# Refining a minibinder against shikimate kinase

A phenylalanine on a helix of shikimate kinase from Bacteroidota marks the centre of this site, and all three helices of the starting minibinder reach it. The structures and binding outcomes described here all come from computation, and none has been measured.

Target sequence: MMNQTIYLTGYMACGKSALAKALSSSLDRTTVDLDHHVENQWERTIEEGIEQFGELEFRRIERILLRELPTENQILSTGGGTACFYGNMDWMLANGLVVYLKMSPSNLSQRIIADREAGIVRHLVDFVSDEDMTEFVAKHLFERQGFYGQAHHIIDGNLPLEEQVKALMLVLPTED

Starting binder: MTVKEYLAGLEKLTPEIKEVLATKPSEEEYFKRYEELRKKYFPGLSEQEYRDLAEQSWIYVSQQ

Predicted structure:
């Protein structure tokens, strides 16, 4: 399965999109951001869709669109919750190479706070104060870690981006 | 284990997560403690059973 799609998983702010972009250059593969793909196909933001139709409908649409995307020659950055619902982790493990970009709650919360200061809106945590962010992330990650931990490969998200790329390139199947 | 028992277990472990964070653990220490807490509050569950309950509880909570 040398050309199989690479599915990047992990909590919000762990750096999946940046890693996908860097890998795209190294592997000459198309990247897809699943959240953006859902929004494009649904013709609304995920927040708008959840408000109008509920979270169960969002997760149902997410499942459908995930499984309609090609299982070869792509790098797919999943949403923070994608792996945790509707058997999506099992499906990705069966259809491609799954990577967990792992980061501690402390480092994740620092990134979320920094993103907030930079004007990046993350509606799931909008109500959480900076002071309470690490505790919130730790509790949330506790519920999700069992899904992410099934990944074929785990990459240290605290490494500089080029080191993350190197680590992943060492474990990817080679054809040449 | 039932979904309600799983949710009650999550509520009971919340203070221990807070205690772990107060020690300012390294990344490895945090995930080691994660495994210990999971076994303490959900003894006898396989990894698959734990994941199944986590998904079922989310669906249950989302319908309330």
């Amino acid at each position: 399965m040398m050309n199989q799609t690479i599915y990047l998983t992990g909590y919000m702010a762990c750096g999946k999109s940046a890693l996908a972009k860097a890998l795209s250059s190294s592997l000459d593969r198309t990247t897809v951001d699943l959240d953006h793909h859902v929004e494009n196909q649904w013709e609304r933001t995920i927040e708008e869709g959840i408000e109008q139709f509920g979270e169960l409908e969002f997760r149902r649409i997410e499942r459908i669109l995930l499984r309609e995307l090609p299982t070869e020659n792509q790098i797919l950055s999943t949403g923070g919750g994608t792996a945790c619902f509707y058997g999506n982790m099992d499906w990705m493990l069966a259809n491609g190479l799954v990577v967990y970009l792992k980061m501690s709650p402390s480092n994740l919360s620092q990134r979320i706070i920094a993103d907030r200061e930079a004007g990046i809106v993350r509606h799931l945590v909008d109500f959480v104060s900076d002071e309470d962010m690490t505790e919130f992330v730790a509790k949330h990650l506790f519920e999700r870690q069992g899904f992410y931990g099934q990944a074929h490969h785990i990459i240290d998200g605290n490494l500089p981006l080029e080191e993350q790329v190197k680590a992943l390139m060492l474990v990817l199947p080679t054809e040449d | 284990m039932t979904v309600k028992e799983y949710l009650a277990g999550l509520e009971k472990l919340t203070p221990e997560i807070k205690e772990v964070l107060a020690t300012k653990p390294s990344e490895e220490e945090y995930f080691k403690r994660y495994e210990e807490l999971r076994k303490k509050y959900f003894p006898g569950l396989s990894e698959q059973e734990y994941r199944d309950l986590a998904e079922q509880s989310w669906i249950y909570v989302s319908q309330q």

That phenylalanine is target Phe142. The binder has 64 residues, so higher numbers always belong to the target, and lower ones are the binder's unless marked otherwise. Each candidate is built on and compared with the baseline, the best design so far.

1. S62A removes the hydroxyl from Ser62, which sits on helix 3 without a stable target contact. The modelled interaction gets much stronger, and this candidate becomes the baseline. Ala62 rests against target Leu56, whose hydrocarbon side chain probably suits a methyl group better than a hydroxyl. Trp58 loses its own contact with that leucine.

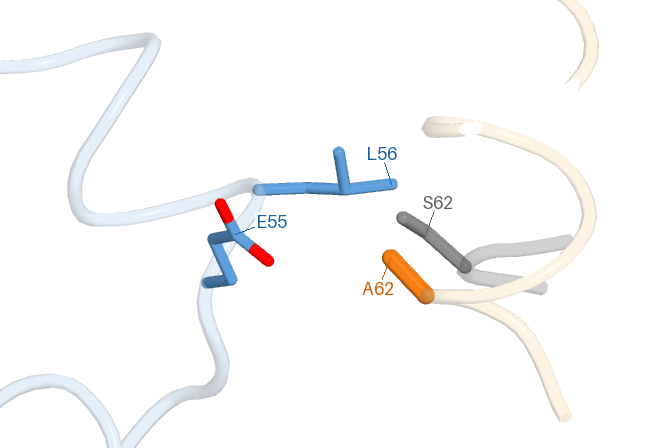
S62A beside target Glu55 and Leu56, with the old side chain gray, the new one orange and target residues blue. In every panel, a dashed line is a polar contact in that particular model; the text goes by what most predictions agree on, which may be fewer bonds.

2. E27D shortens Glu27 on helix 2, which touches Met103 and hydrogen-bonds to Asn158 and the Ser104 backbone. Predicted affinity is much higher, and the change is kept. Asp27 retains those bonds and adds others to the Ser104 and Asn107 side chains. The shorter reach seems to position the carboxylate well, despite the like charge of nearby Asp156. Elsewhere, Tyr6 engages Glu143.

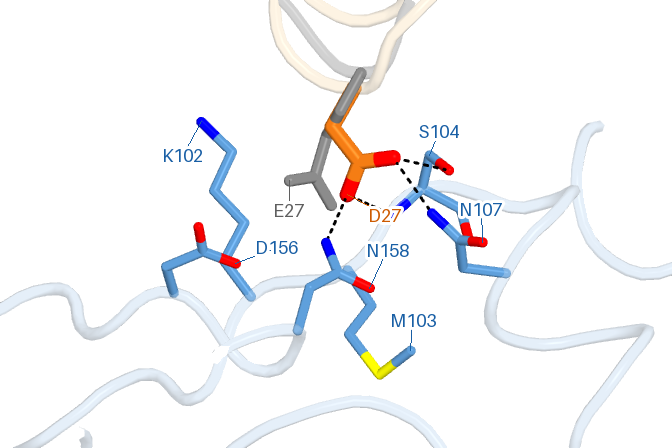
E27D among target Ser104, Asn107, Asp156 and Asn158.

3. Y30S, F31L and Y34V replace aromatics on helix 2. Tyr30 touches Pro105, Phe31 lies among Lys102, Met103, Ser104, Leu141 and Gln145, and Tyr34 meets Phe142 and Gln145. The modelled interface deteriorates sharply. Ser30 loses contact, Leu31 keeps only Lys102 and Gln145, and Val34 only Phe142. Thinner packing is the likely cause, though the changes cannot be separated here.

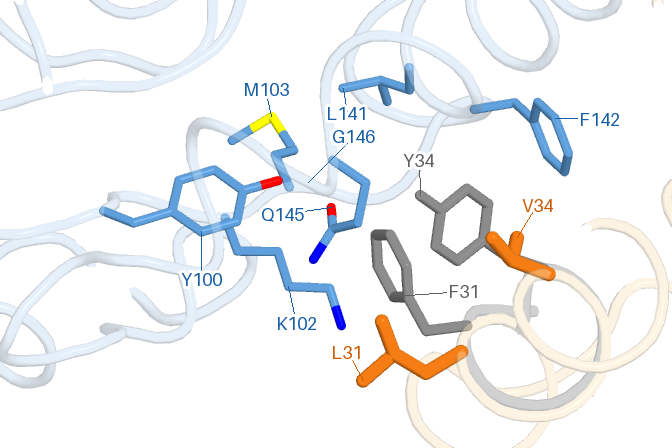
F31L and Y34V near target Lys102, Phe142 and Gln145.

4. Y41H alters a residue with no lasting target contact, while E55R and W58R alter helix 3. Binder Glu55 touches Phe85 and bonds to the Tyr86 backbone, and Trp58 lies against Cys84, Phe85, Glu143, Arg144 and Phe147. The predicted loss is large. Arg55 gives up the backbone bond, and Arg58 packs less while bringing positive charge near Arg144. Either could contribute.

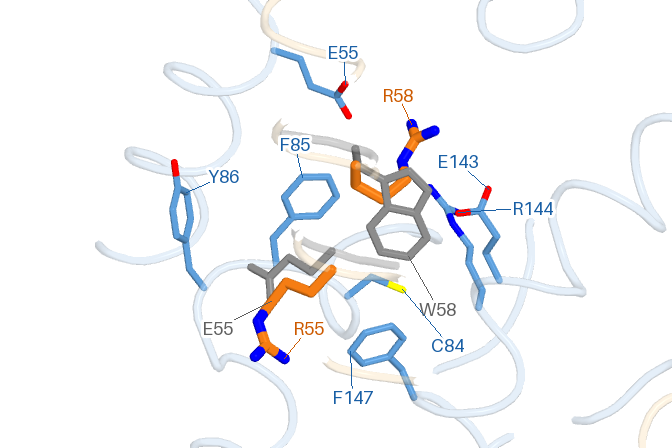
W58R and E55R near target Phe85, Tyr86 and Arg144.

5. F31Y and Y34W enlarge the rings beside Gln145, and E55R reverses the charge next to Phe85. Predicted affinity is far lower. The binder cannot be placed reliably, so no contacts explain the result.

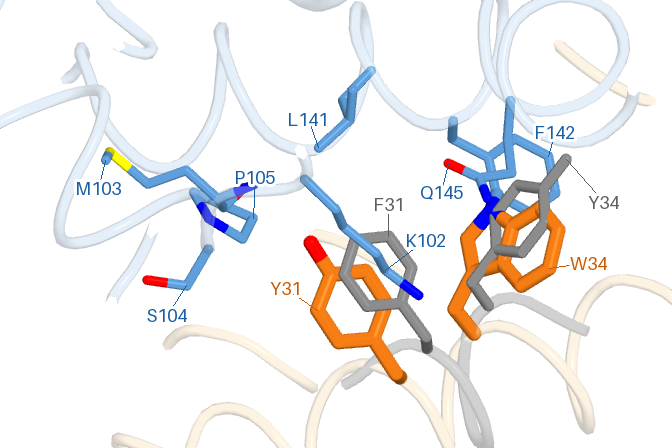
F31Y and Y34W with target Leu141, Phe142 and Gln145.

6. L21Q puts an amide on helix 1, where Leu21 meets Thr134, Glu135 and Ala138. The modelled interaction gets much weaker. The binding arrangement becomes uncertain, but a polar group plausibly suits this patch less well than leucine does.

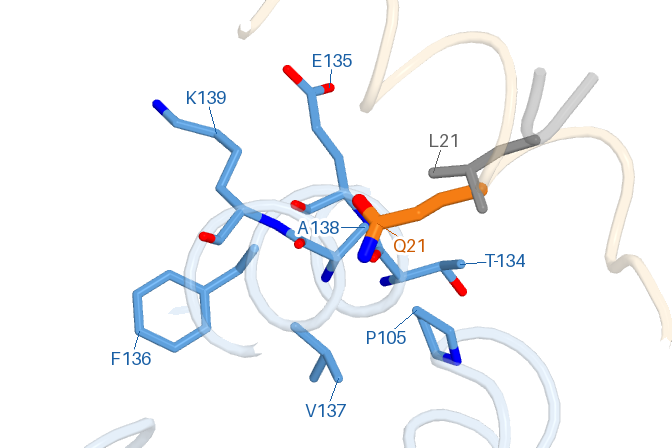
L21Q, overlaid on the earlier pose, near target Thr134, Glu135 and Ala138.

7. Y30E exchanges the ring against Pro105 for an acid. A large predicted loss follows. Glu30 still reaches the proline, but Asp27 loses its bond to the Ser104 backbone. Aromatic rings stack well on proline, and this one may also steady its neighbours.

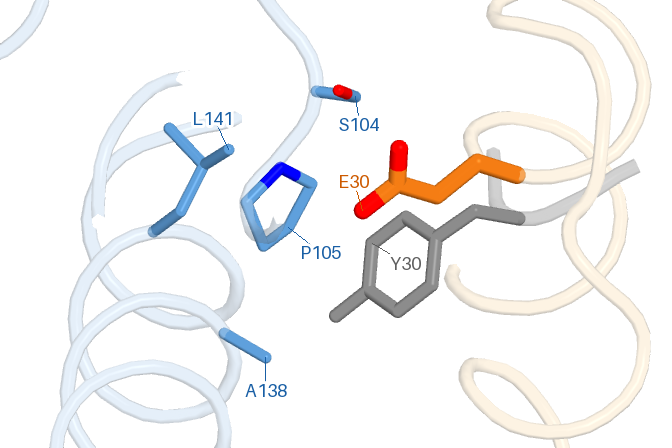
Y30E beside target Ser104 and Pro105.

8. F31L, now alone, replaces the ring lying between the Met103 loop and Leu141. The modelled interface deteriorates markedly. Leu31 retains Lys102 and Gln145 but misses Met103, Ser104 and Leu141, and Asp27 lets go of Asn107. Being hydrophobic is apparently not enough here: shape and reach matter too.

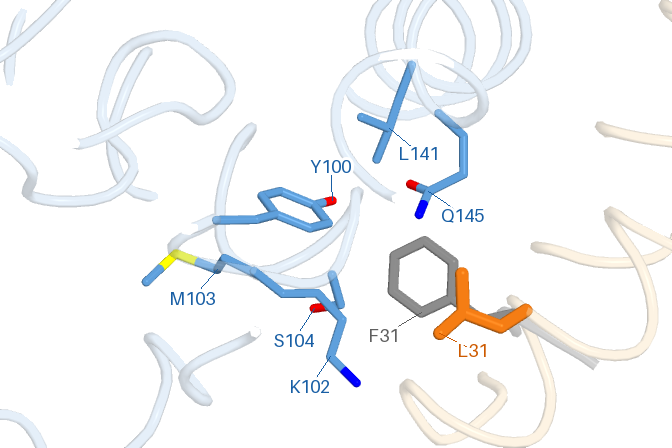
F31L among target Lys102, Met103, Leu141 and Gln145.

9. F31M replaces the same ring, Y50L a tyrosine bonded to the Phe142 backbone, and A62L the alanine on target Leu56. Predicted affinity is much lower. Met31 misses the same residues as Leu31, and Leu50 disengages, while Leu62 adds target Glu55 and Phe85. The losses probably outweigh any benefit of that extra packing.

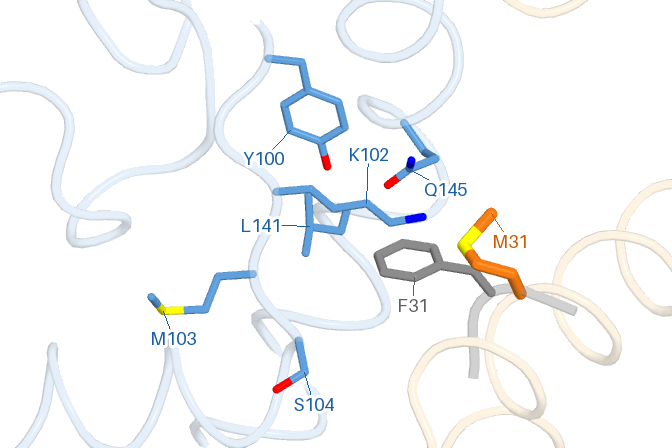
F31M near target Lys102, Met103 and Gln145.

10. L21R, D27M and R38K change the leucine on Ala138, the aspartate bonded to Ser104 and an arginine resting on Phe142. The modelled interaction is far weaker, and no dependable arrangement emerges. Methionine cannot reproduce aspartate's hydrogen bonds, but its share of the loss is unknown.

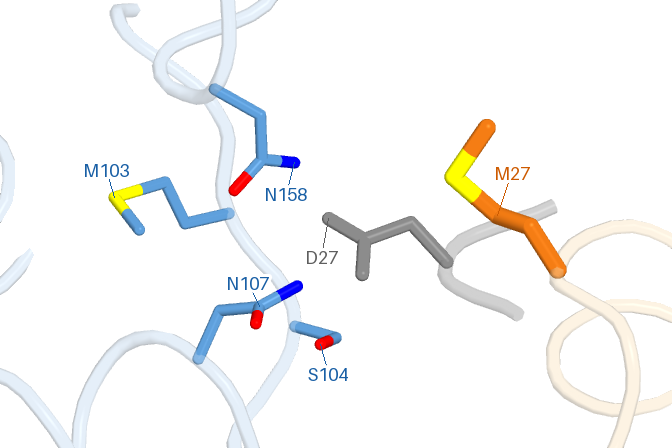
D27M, overlaid on the earlier pose, near target Ser104, Asn107 and Asn158.

11. Y6F removes the hydroxyl from Tyr6 on helix 1, which touches and hydrogen-bonds to Glu143. The result is a large predicted loss. Phe6 makes no persistent contact, suggesting that the hydroxyl is what holds this ring to the target's carboxylate.

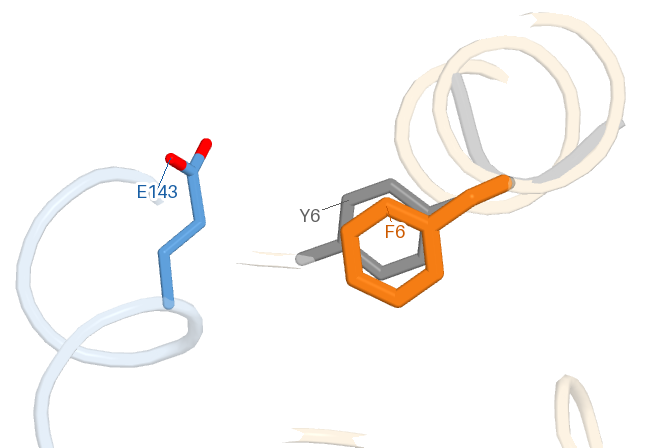
Y6F beside target Glu143.

12. D27W puts an indole where Asp27 bonds to Ser104, Asn107 and Asn158. The modelled interface deteriorates greatly. Trp27 leans on Lys102 and Ser104 without those bonds, and Phe31 parts from Met103 and Ser104. Bulk seems a poor substitute for polar pairing.

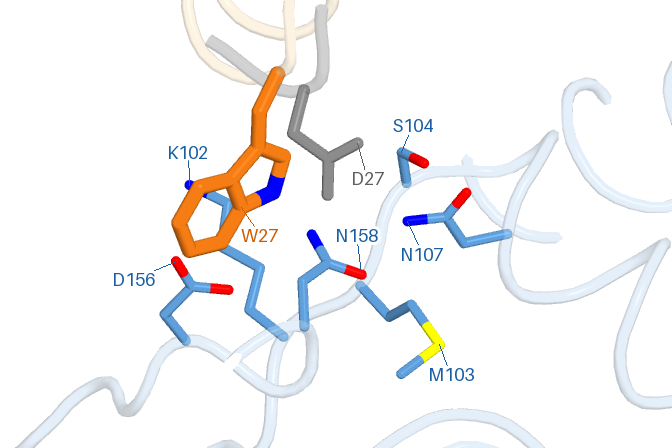
D27W among target Lys102, Ser104, Asn107 and Asn158.

13. Y6Q, T14R and E55I change residues that touch Glu143, Lys139 and Phe85, respectively. Predicted affinity is far lower. The binder's placement is too uncertain to show why, although isoleucine's side chain cannot bond to the Tyr86 backbone and arginine might repel Lys139.

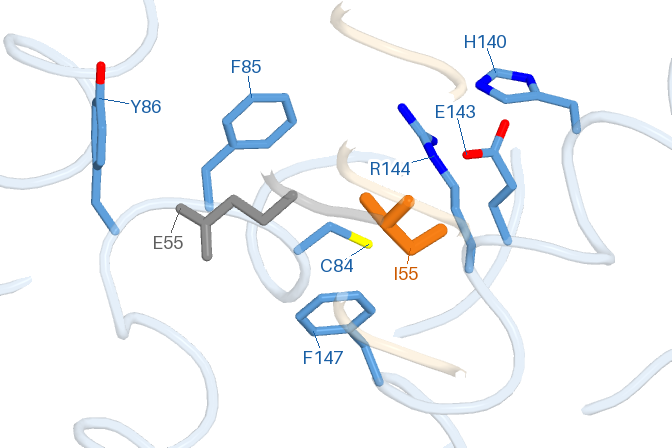
E55I, overlaid on the earlier pose, near target Phe85 and Tyr86.

14. L7M, I17L and Y34A come together. Leu7 has no regular target partner, Ile17 touches Lys139 and Phe142, and Tyr34 touches Phe142 and Gln145. The modelled interface improves, and all three changes enter the baseline. Leu17 adds Ala138, Ala34 keeps Phe142, Met7 stays unengaged, and Lys18 forms a salt bridge with Glu135. The helices may settle better around Phe142, but no single change can claim the gain.

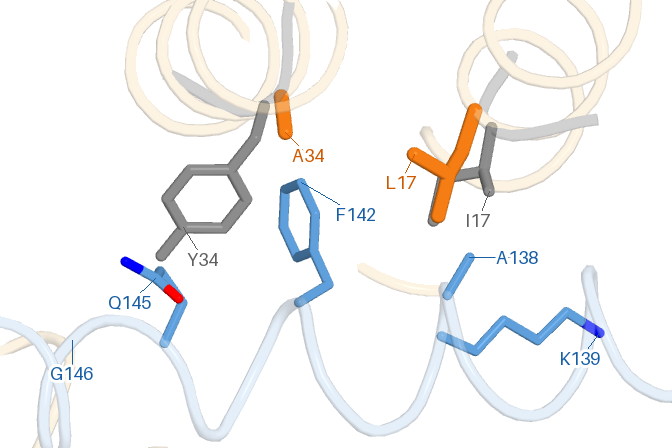
I17L and Y34A around target Ala138, Lys139 and Phe142.

15. A54L enlarges Ala54 on helix 3, which only grazes Glu143 and Phe147. The modelled interaction gets much weaker. Leu54 packs against both, but Tyr6 loses its packing with Glu143, and Thr14 and Leu17 leave Lys139. The added volume may shift helix 1 on the target.

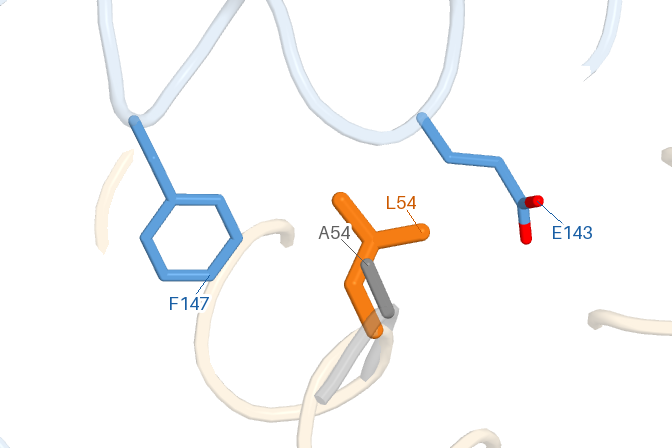
A54L beside target Glu143 and Phe147.

16. A34L lengthens the alanine resting on Phe142. Predicted affinity is lower. Leu34 also reaches Gln145, yet Leu17 and Arg38 lose Phe142. A small residue here probably leaves room for others to close around that ring.

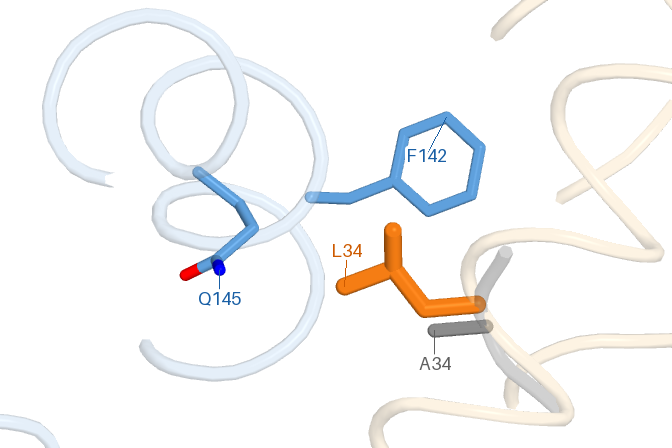
A34L beside target Phe142 and Gln145.

17. D27Q and F31Y change residues that meet Ser104, while W58L replaces the indole that touches Phe85 and bonds to Glu143. The outcome is a predicted loss. Gln27 and Tyr31 find new hydrogen bonds, including to the Lys102 and Met103 backbones respectively, but the Asn107 bond goes. Leu58 packs only against Phe85 and Glu143, which may help offset the new bonds.

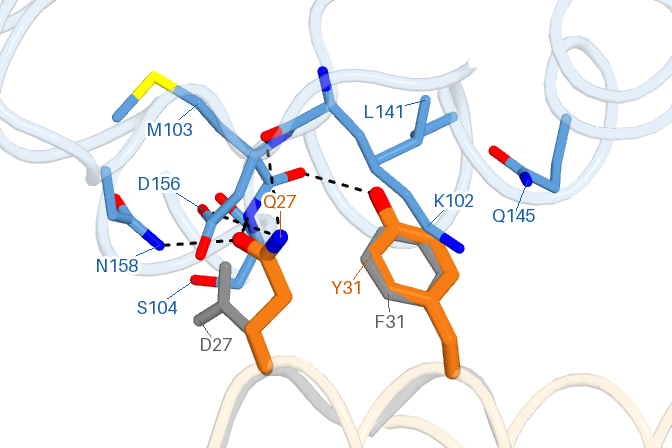
F31Y and D27Q near target Lys102, Met103, Asp156 and Asn158.

18. A54W places an indole at the alanine that skims Glu143 and Phe147. The modelled interface deteriorates badly. Trp54 contacts both, adds Cys84 and Phe85, and bonds to Glu143, while Tyr6 loses Glu143 and Thr14 loses Lys139. As with leucine, local packing appears to come at the expense of helix 1.

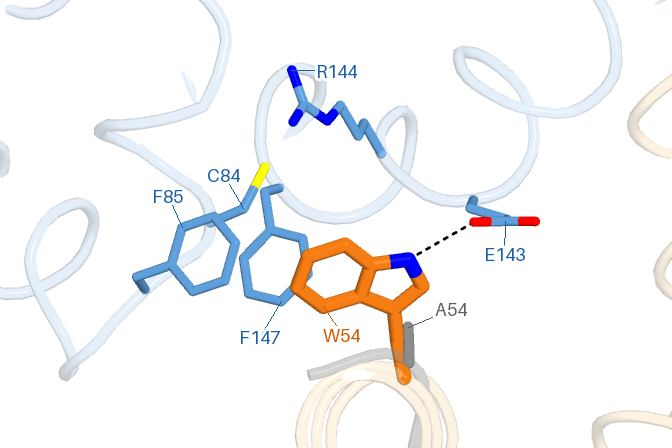
A54W among target Cys84, Phe85, Glu143 and Phe147.

19. L10D introduces an acid on helix 1, where Leu10 lies against Phe142 and Glu143. Predicted affinity is much lower. Asp10 forms a salt bridge with Lys139 but sits near the negative Glu143, which Tyr6 releases. Repulsion and lost hydrophobic cover likely outweigh the new pairing.

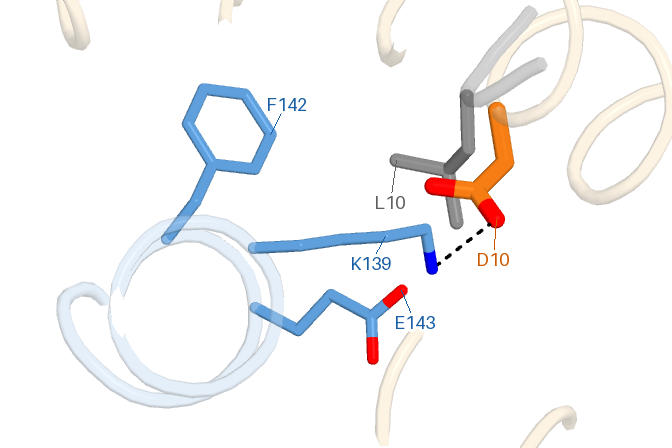
L10D near target Lys139, Phe142 and Glu143.

The best design is candidate 14, carrying L7M, I17L, E27D, Y34A and S62A. Its interface is modelled with confidence, and its predicted affinity is far higher than the starting binder's.

Final binder: MTVKEYMAGLEKLTPELKEVLATKPSDEEYFKRAEELRKKYFPGLSEQEYRDLAEQSWIYVAQQ

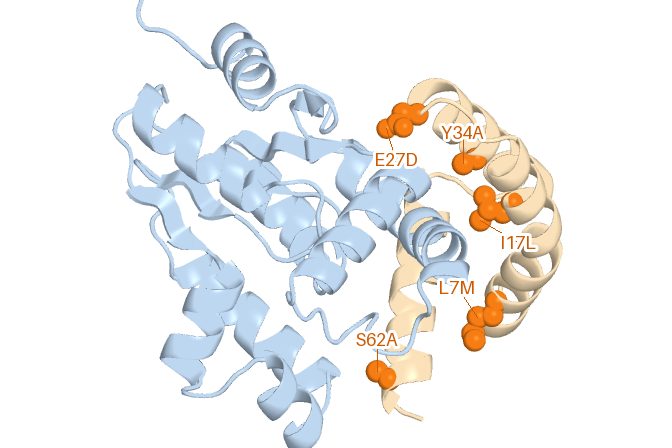
The final complex, with the target pale blue, the binder pale orange and side chains that differ from the start as orange spheres.

The predictions favor a binder that surrounds target Phe142 with hydrophobic side chains: leucines at 10, 13, 17 and 37, and a small alanine at 34. Leu21 extends that packing along the target helix, and Ala62 meets target Leu56. Aromatic rings are preferred at 30 and 31, and probably at 58, although Trp58 is changed only alongside other residues.

The favored polar groups have well-placed partners: Asp27 with Ser104, Asn107 and Asn158, and the Tyr6 hydroxyl with Glu143. The bonds from Tyr50 and binder Glu55 to the target backbone also look worth keeping, on less direct evidence. The predictions argue against bulk at 27, 34 or 54, acids at 10 or 30, and a polar residue at 21. On this surface, a larger side chain often adds contacts of its own while costing its neighbours theirs.